# Designing a minibinder against the formaldehyde-activating enzyme GFA

## The starting design

The starting design is a helical minibinder of 94 residues. It sits against a surface made largely of loops and strands on its target, the glutathione-dependent formaldehyde-activating enzyme GFA from Pseudomonadota.

Target sequence: MPKITGRCLCGAVHYESDAEPVMVAACHCTTCQKNTGSAFSLNVVMPTGSVTIHGDSLKTYAEQADDAAEPFYRSFCTQCGSPITGQGAAYPGIMFIKAGTLDDPSWVKPDMHLWCSEKQPWLQIVDTGKQCQAGPE

Starting binder sequence: GSEEFERVFEELRELVKKPPESEEEVQRAAELMKRLAQLAQKHSKNPASKRAAQMQPLMFEHMLESGNIYDFFKNFSSEELDRIARVLRRFHHQ

Predicted complex (target, then binder):
């Protein structure tokens, strides 16, 4: 697998990894819609600690859901606003890269679609990824 | 339920006391983690923990099918693997 690289819109934040992606996941939940400003988030799932991130403008938002024991951490660039990563103790061993920040996203294809019950009704999934309403069926 | 979880949990802890070295050890560790995640998903009563646990069994199943499980495990120390298992145990009990 070639080295994975990416950056925010303005380039101030950038990252690299030599690790193999675990999978690609699209999340259709409304939280991901708000976080990305899109109909869904597209995530490259990576082993925790396998991604080196650079840039002084990287900042982390600690999302604390009322029913969660620990926050989910969402990183973004303070200069341009690009969302970059997600990570939380509820997802041990993995972290999420927002696929739109990849330098070369051409290999990205969803292996699964999560929270299809919250999917925008106009969106038609045509790939072979597993479709989950809220979680595994 | 809980008896199976604890049995699988203890087997995983013993297996990862040292980093898995052989393909067989790596595959067995992944299968045990998959089973723990499945049990945590099934038995968790906390909505956030249940939602978080939904992805983990699918992730391990995908890695087992695609053959990239060995690459995944080489990114972690034995202590980190044990911590992953302990988080799944926490979800099972909550």
């Amino acid at each position: 697998m070639p080295k994975i690289t990416g950056r925010c819109l303005c380039g101030a934040v950038h990252y690299e990894s030599d690790a193999e992606p675990v999978m690609v996941a699209a999340c259709h939940c409304t939280t991901c819609q708000k976080n990305t400003g899109s109909a869904f988030s597209l995530n490259v799932v990576m082993p925790t600690g396998s991604v080196t991130i650079h840039g002084d403008s990287l900042k982390t938002y600690a999302e604390q859901a009322d029913d969660a024991a620990e926050p989910f951490y969402r990183s973004f660039c303070t200069q341009c606003g690009s969302p970059i990563t997600g990570q939380g103790a509820a997802y041990p061993g993995i972290m999420f890269i927002k696929a739109g920040t990849l330098d070369d996203p051409s290999w990205v294809k969803p292996d699964m679609h999560l929270w299809c019950s919250e999917k925008q009704p106009w969106l038609q999934i045509v790939d072979t990824g597993k479709q989950c309403q809220a979680g595994p069926e | 339920g809980s008896e199976e979880f604890e049995r699988v949990f203890e087997e995983l802890r013993e297996l990862v006391k040292k980093p898995p070295e052989s393909e067989e050890e790596v595959q067995r560790a992944a299968e045990l983690m998959k089973r723990l995640a499945q049990l945590a998903q099934k038995h968790s009563k906390n909505p956030a923990s249940k939602r978080a646990a939904q992805m983990q069994p699918l992730m391990f199943e995908h890695m087992l099918e695609s053959g990239n499980i060995y690459d995944f495990f080489k990114n972690f120390s034995s202590e980190e693997l044990d911590r992953i298992a302990r988080v799944l145990r926490r979800f099972h009990h909550q």

All structures and outcomes here are computed predictions, unverified by experiment.

Binder helix 3 supplies much of the interface. Its Met55, Leu58, Met59 and Met63 cover a hydrophobic patch that includes target Val22, Ile94, Phe96, Met112 and Leu114. Helix 4 lies along target Glu20 to Val22 and Pro47, while helix 5 rests on the target loop around Pro92.

Each round changes the best design so far, the incumbent, and is judged against it.

## Round 1: Gln41 to Arg and Met59 to Phe

Computationally, the binder carrying Gln41 to Arg and Met59 to Phe binds less well than the starting design. Gln41 originally touches target Pro136, and Met59 lies against target Val22 and Ile94. The variant cannot be placed reliably, and neither change can be blamed alone.

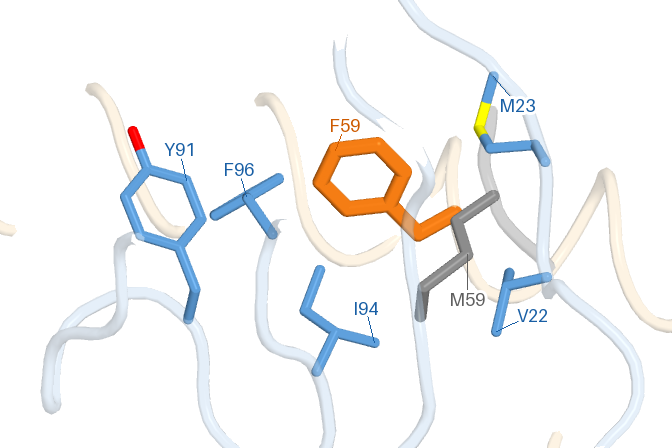
Binder Met59 to Phe near target Val22 and Ile94, with the old side chain gray, the new one orange and target residues blue. Each close-up shows one of several predicted models, with close polar atoms joined by dashes; the text goes by what most predictions agree on, which may be fewer bonds.

## Round 2: Met55 to Phe

With Met55 to Phe, the predicted affinity rises. The ring keeps methionine's contacts with target Phe96 and Leu114 and adds target Met23, Tyr91, Ile94 and Met112, probably filling the hydrophobic patch more completely. Elsewhere, binder Glu61 gains a salt bridge to target Lys130. Phe55 is carried forward.

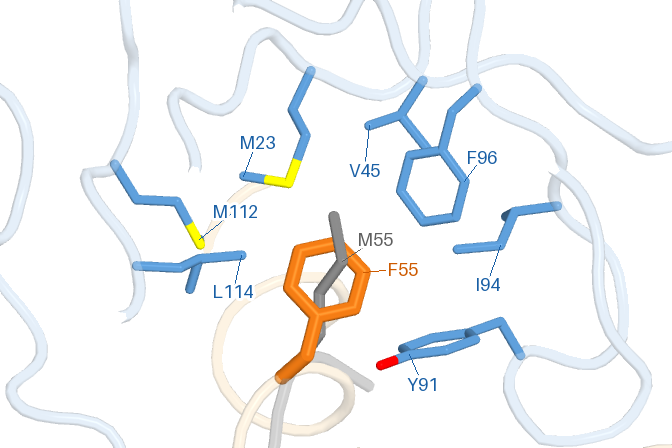
Binder Met55 to Phe among target Met23, Tyr91, Ile94 and Phe96.

## Round 3: Met63 to Trp

With Met63 to Trp in place, the binder is predicted to fall far short of the incumbent. Methionine rests on target Val22. The bulky indole may not fit there, though no dependable bound structure is available to show it.

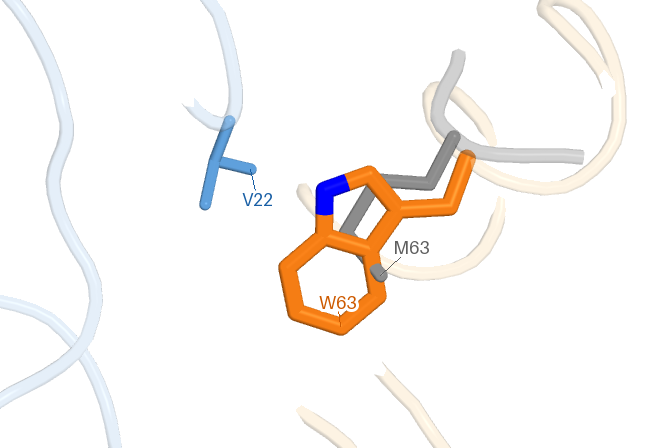
Binder Met63 to Trp beside target Val22.

## Round 4: Phe76 to Ser

Introduced into the binder, Phe76 to Ser improves the computed affinity. This loop position gives up its contacts with target Pro47 and Gly93. However, binder Asp71 gains a hydrogen bond to the backbone of target Glu20, and binder Asn75 reaches target Ser50. Removing the ring may let helix 4 settle better. Ser76 is kept.

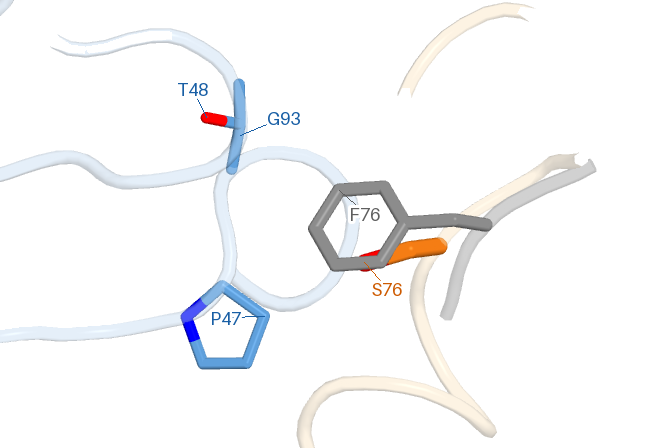
Binder Phe76 to Ser near target Pro47, Thr48 and Gly93.

## Round 5: Gln56 to Asn and Leu58 to Thr

The variant with Gln56 to Asn and Leu58 to Thr is expected to engage the target far less strongly than the incumbent. Gln56 hydrogen-bonds to the backbone of target Ala90, and Leu58 meets target Met112 and Cys132. Shorter side chains might miss these partners, but the variant's placement is uncertain and the two effects cannot be separated.

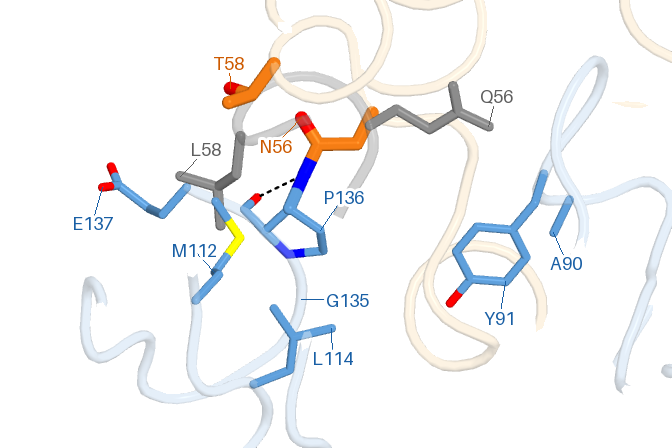
Binder Gln56 to Asn and Leu58 to Thr near target Ala90 and Met112.

## Round 6: Arg51 to Ser

For Arg51 to Ser, the predicted effect on binding is unfavorable. Both side chains touch target Trp115, and serine even adds a hydrogen bond to it, so the contacts do not explain the decline.

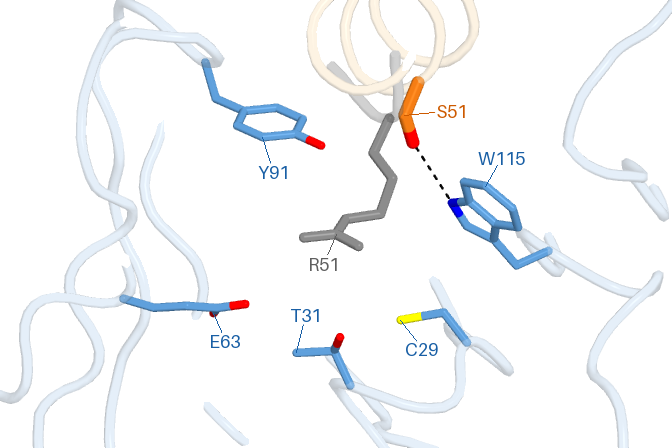
Binder Arg51 to Ser near target Glu63 and Trp115.

## Round 7: Arg83 to Ile

Computationally, the binder carrying Arg83 to Ile binds much worse than the incumbent. Arginine, on helix 5, only grazes target Pro92, and isoleucine makes no lasting contact. The damage seems indirect: among other shifts, the helix 4 contacts gained in round 4 disappear.

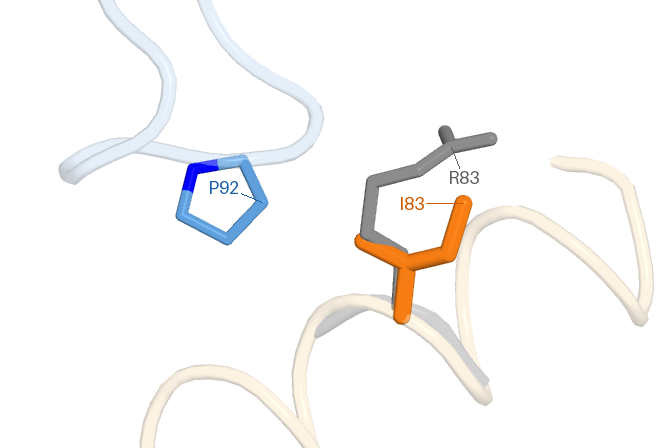
Binder Arg83 to Ile beside target Pro92.

## Round 8: Phe55 to Val

With Phe55 to Val, the modelled affinity falls. Valine retains target Tyr91 but loses target Met23, Ile94, Phe96 and Leu114. Since phenylalanine also beats methionine, this patch seems to reward a broad ring over hydrophobicity alone.

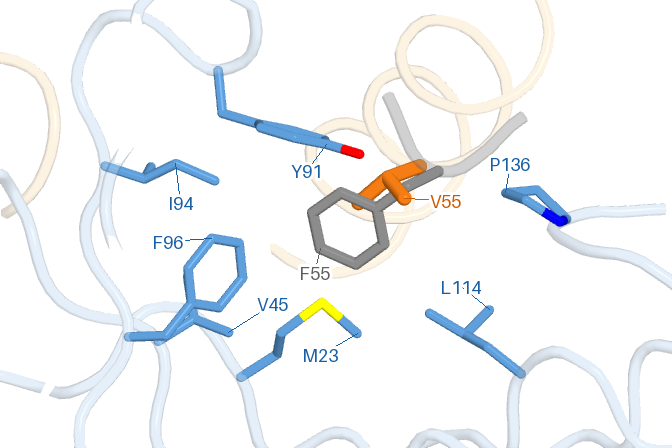
Binder Phe55 to Val among target Met23, Tyr91, Ile94 and Phe96.

## Round 9: Glu65 to Lys and Phe72 to Val

With Glu65 to Lys and Phe72 to Val in place, the binder is predicted to underperform the incumbent by a wide margin. Glu65 has no stable partner on the target, whereas Phe72 leans on target Ile94. Losing the ring is a plausible cause, but the variant has no trustworthy pose, and the charge reversal could also matter.

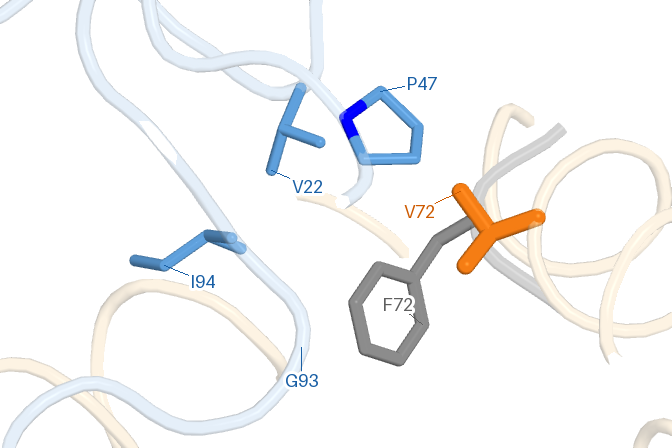
Binder Phe72 to Val near target Val22, Pro47 and Ile94.

## Round 10: Arg83 to Lys

Introduced into the binder, Arg83 to Lys roughly conserves the computed affinity. Lysine lies more fully against target Pro92 and, like arginine, is long and charged, which may be why it is tolerated. The incumbent keeps Arg83.

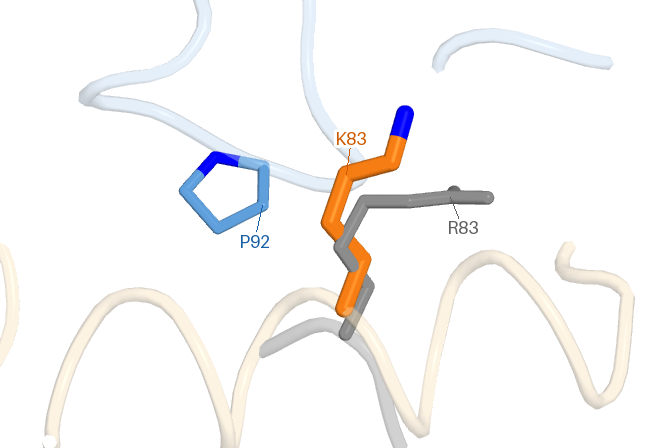
Binder Arg83 to Lys beside target Pro92.

## Round 11: Gln56 to Tyr

The Gln56 to Tyr variant is expected to engage the target more strongly than the incumbent. Glutamine's hydrogen bond to the backbone of target Ala90 gives way to one with the backbone of target Pro92, and the ring lies against target Tyr91 and Pro92. Tyrosine probably suits this loop by offering both a flat face and a polar tip. Binder Asn75 also reaches target Ala19. Tyr56 is carried forward.

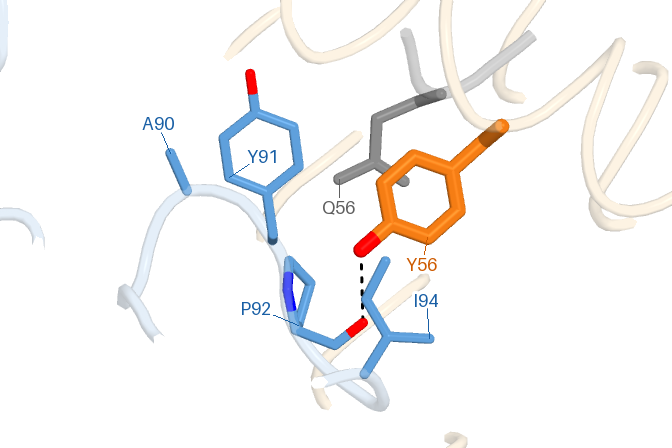
Binder Gln56 to Tyr beside target Ala90, Tyr91 and Pro92.

## Round 12: Phe72 to Ala

For Phe72 to Ala, the predicted effect is strongly unfavorable. The ring now covers target Val22 and Pro47, and alanine holds neither. Binder Asp71 and Asn75 also let go of target Glu20 and Ala19, respectively, suggesting that Phe72 anchors helix 4.

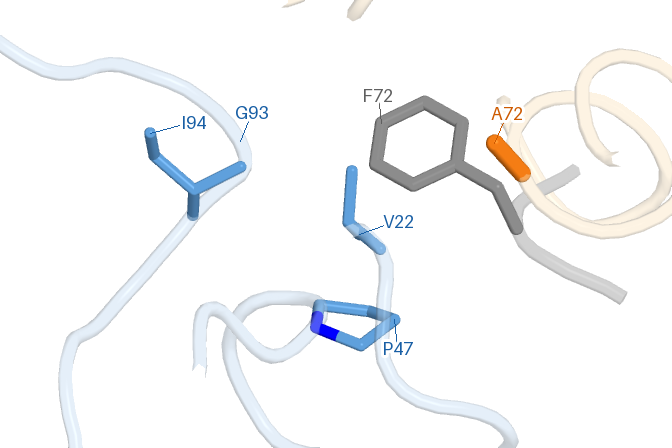
Binder Phe72 to Ala near target Val22 and Pro47.

## Round 13: Tyr56 to Phe and Asn68 to Asp

Computationally, the binder carrying Tyr56 to Phe and Asn68 to Asp compares very poorly with the incumbent. Phe56 preserves the ring packing but lacks the hydroxyl that bonds to target Pro92. Asp68 loses a hydrogen bond to the backbone of target Pro21 and brings negative charge close to target Glu20. Either change, or both, could be responsible.

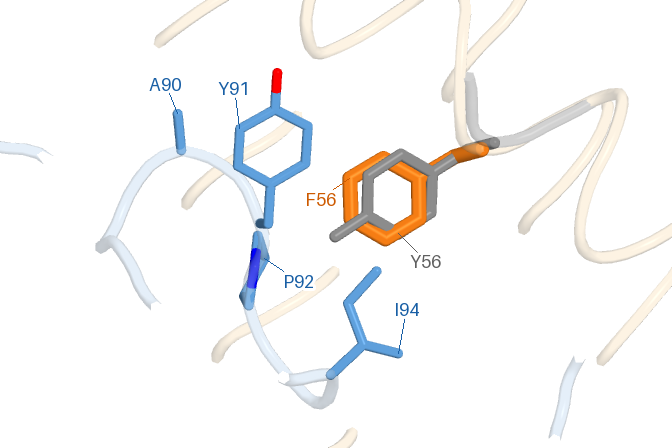
Binder Tyr56 to Phe beside target Tyr91 and Pro92.

## Round 14: Glu80 to Asp

With Glu80 to Asp, the predicted affinity stays about where it was. Glutamate, on helix 5, rests against target Thr48, which the shorter aspartate only brushes. That contact seems to matter little, and Glu80 stays.

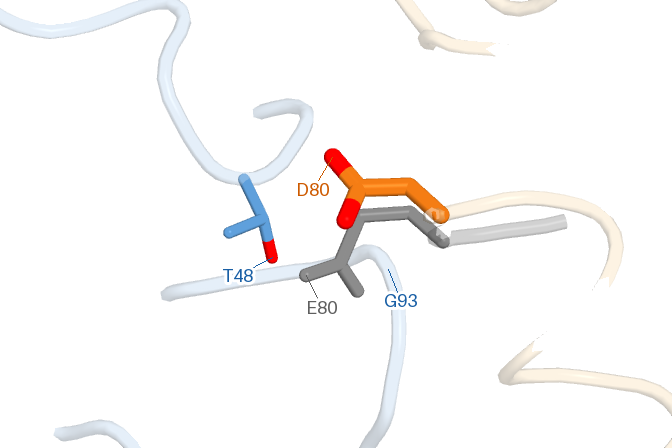
Binder Glu80 to Asp near target Thr48 and Gly93.

## Round 15: Leu58 to Trp and Asn75 to His

With Leu58 to Trp and Asn75 to His in place, the binder is predicted to outbind the incumbent. Trp58 keeps target Met112 while trading target Lys130 and Pro136 for Met23 and Asp111. His75 retains target Ala19 and Pro47 and adds target Ser50. The larger rings may cover the surface better, although binder Phe55 loses target Leu114. Both changes are kept, with their separate contributions unknown.

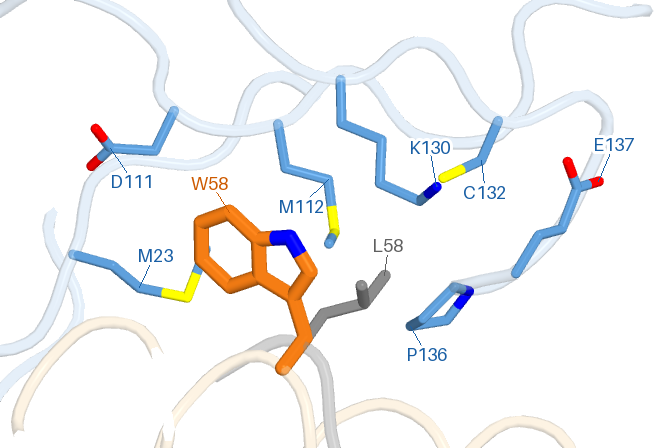
Binder Leu58 to Trp among target Met23, Asp111, Met112 and Lys130.

## Round 16: Met63 to Leu

Introduced into the binder, Met63 to Leu leaves the computed affinity about the same. Leucine, close to methionine in size, still meets target Val22. Binder Asn68 loses its hydrogen bond to target Pro21 at no apparent cost. The incumbent stands.

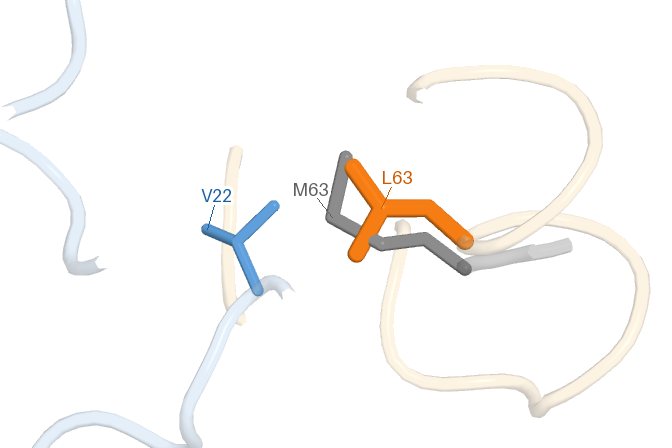
Binder Met63 to Leu beside target Val22.

## Round 17: Gln54 to Ala, Met63 to Leu and Arg83 to Glu

The variant with Gln54 to Ala, Met63 to Leu and Arg83 to Glu is expected to bind more strongly than the incumbent. Ala54 nearly loses glutamine's contact with target Pro136, while Leu63 and Glu83 stay on target Val22 and Pro92, respectively. These contacts do not explain the gain. Leu63 alone is neutral, which points toward the other changes or the combination. All three are kept.

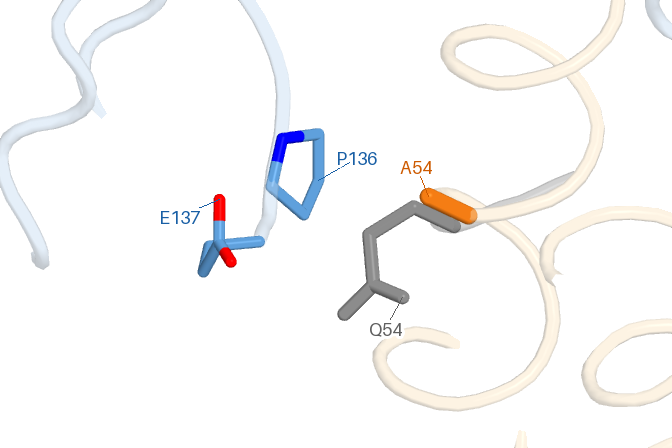
Binder Gln54 to Ala near target Pro136 and Glu137.

## The resulting design

The round 17 design is the best overall, with a confidently modelled interface and far better predicted binding than the start. It carries Ala54, Phe55, Tyr56, Trp58, Leu63, His75, Ser76 and Glu83.

Final binder sequence: GSEEFERVFEELRELVKKPPESEEEVQRAAELMKRLAQLAQKHSKNPASKRAAAFYPWMFEHLLESGNIYDFFKHSSSEELDEIARVLRRFHHQ

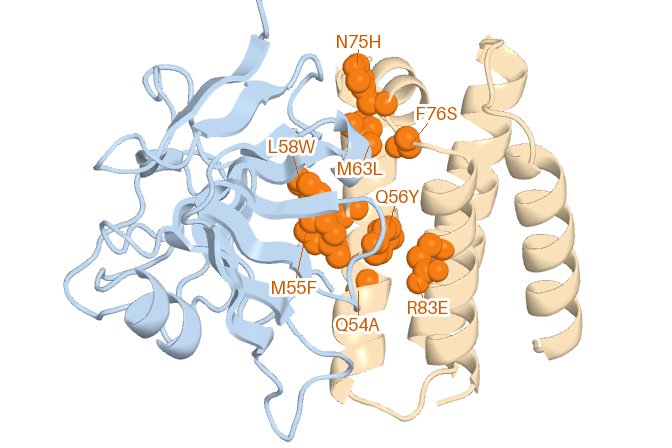
The final complex, with the target pale blue, the binder pale orange and side chains that differ from the start as orange spheres.

## What this target wants from a binder

The predictions favor an interface carried by aromatic side chains on binder helices 3 and 4. Phe55 covers target Met23, Tyr91 and Ile94. Tyr56 combines packing with a backbone hydrogen bond at target Pro92, and Phe72 holds target Val22 and Pro47. Binder Trp58 and His75 are favored as a pair.

Around this core, the predictions favor a medium hydrophobic residue at binder position 63, arginine over serine at 51, and small serine over phenylalanine at 76. Position 83 appears to accept either charge.

They argue against shrinking binder Phe55 or Phe72, and against tryptophan at 63 or isoleucine at 83. An acid at binder position 68, close to target Glu20, is also suspect, though that evidence comes only from a paired change.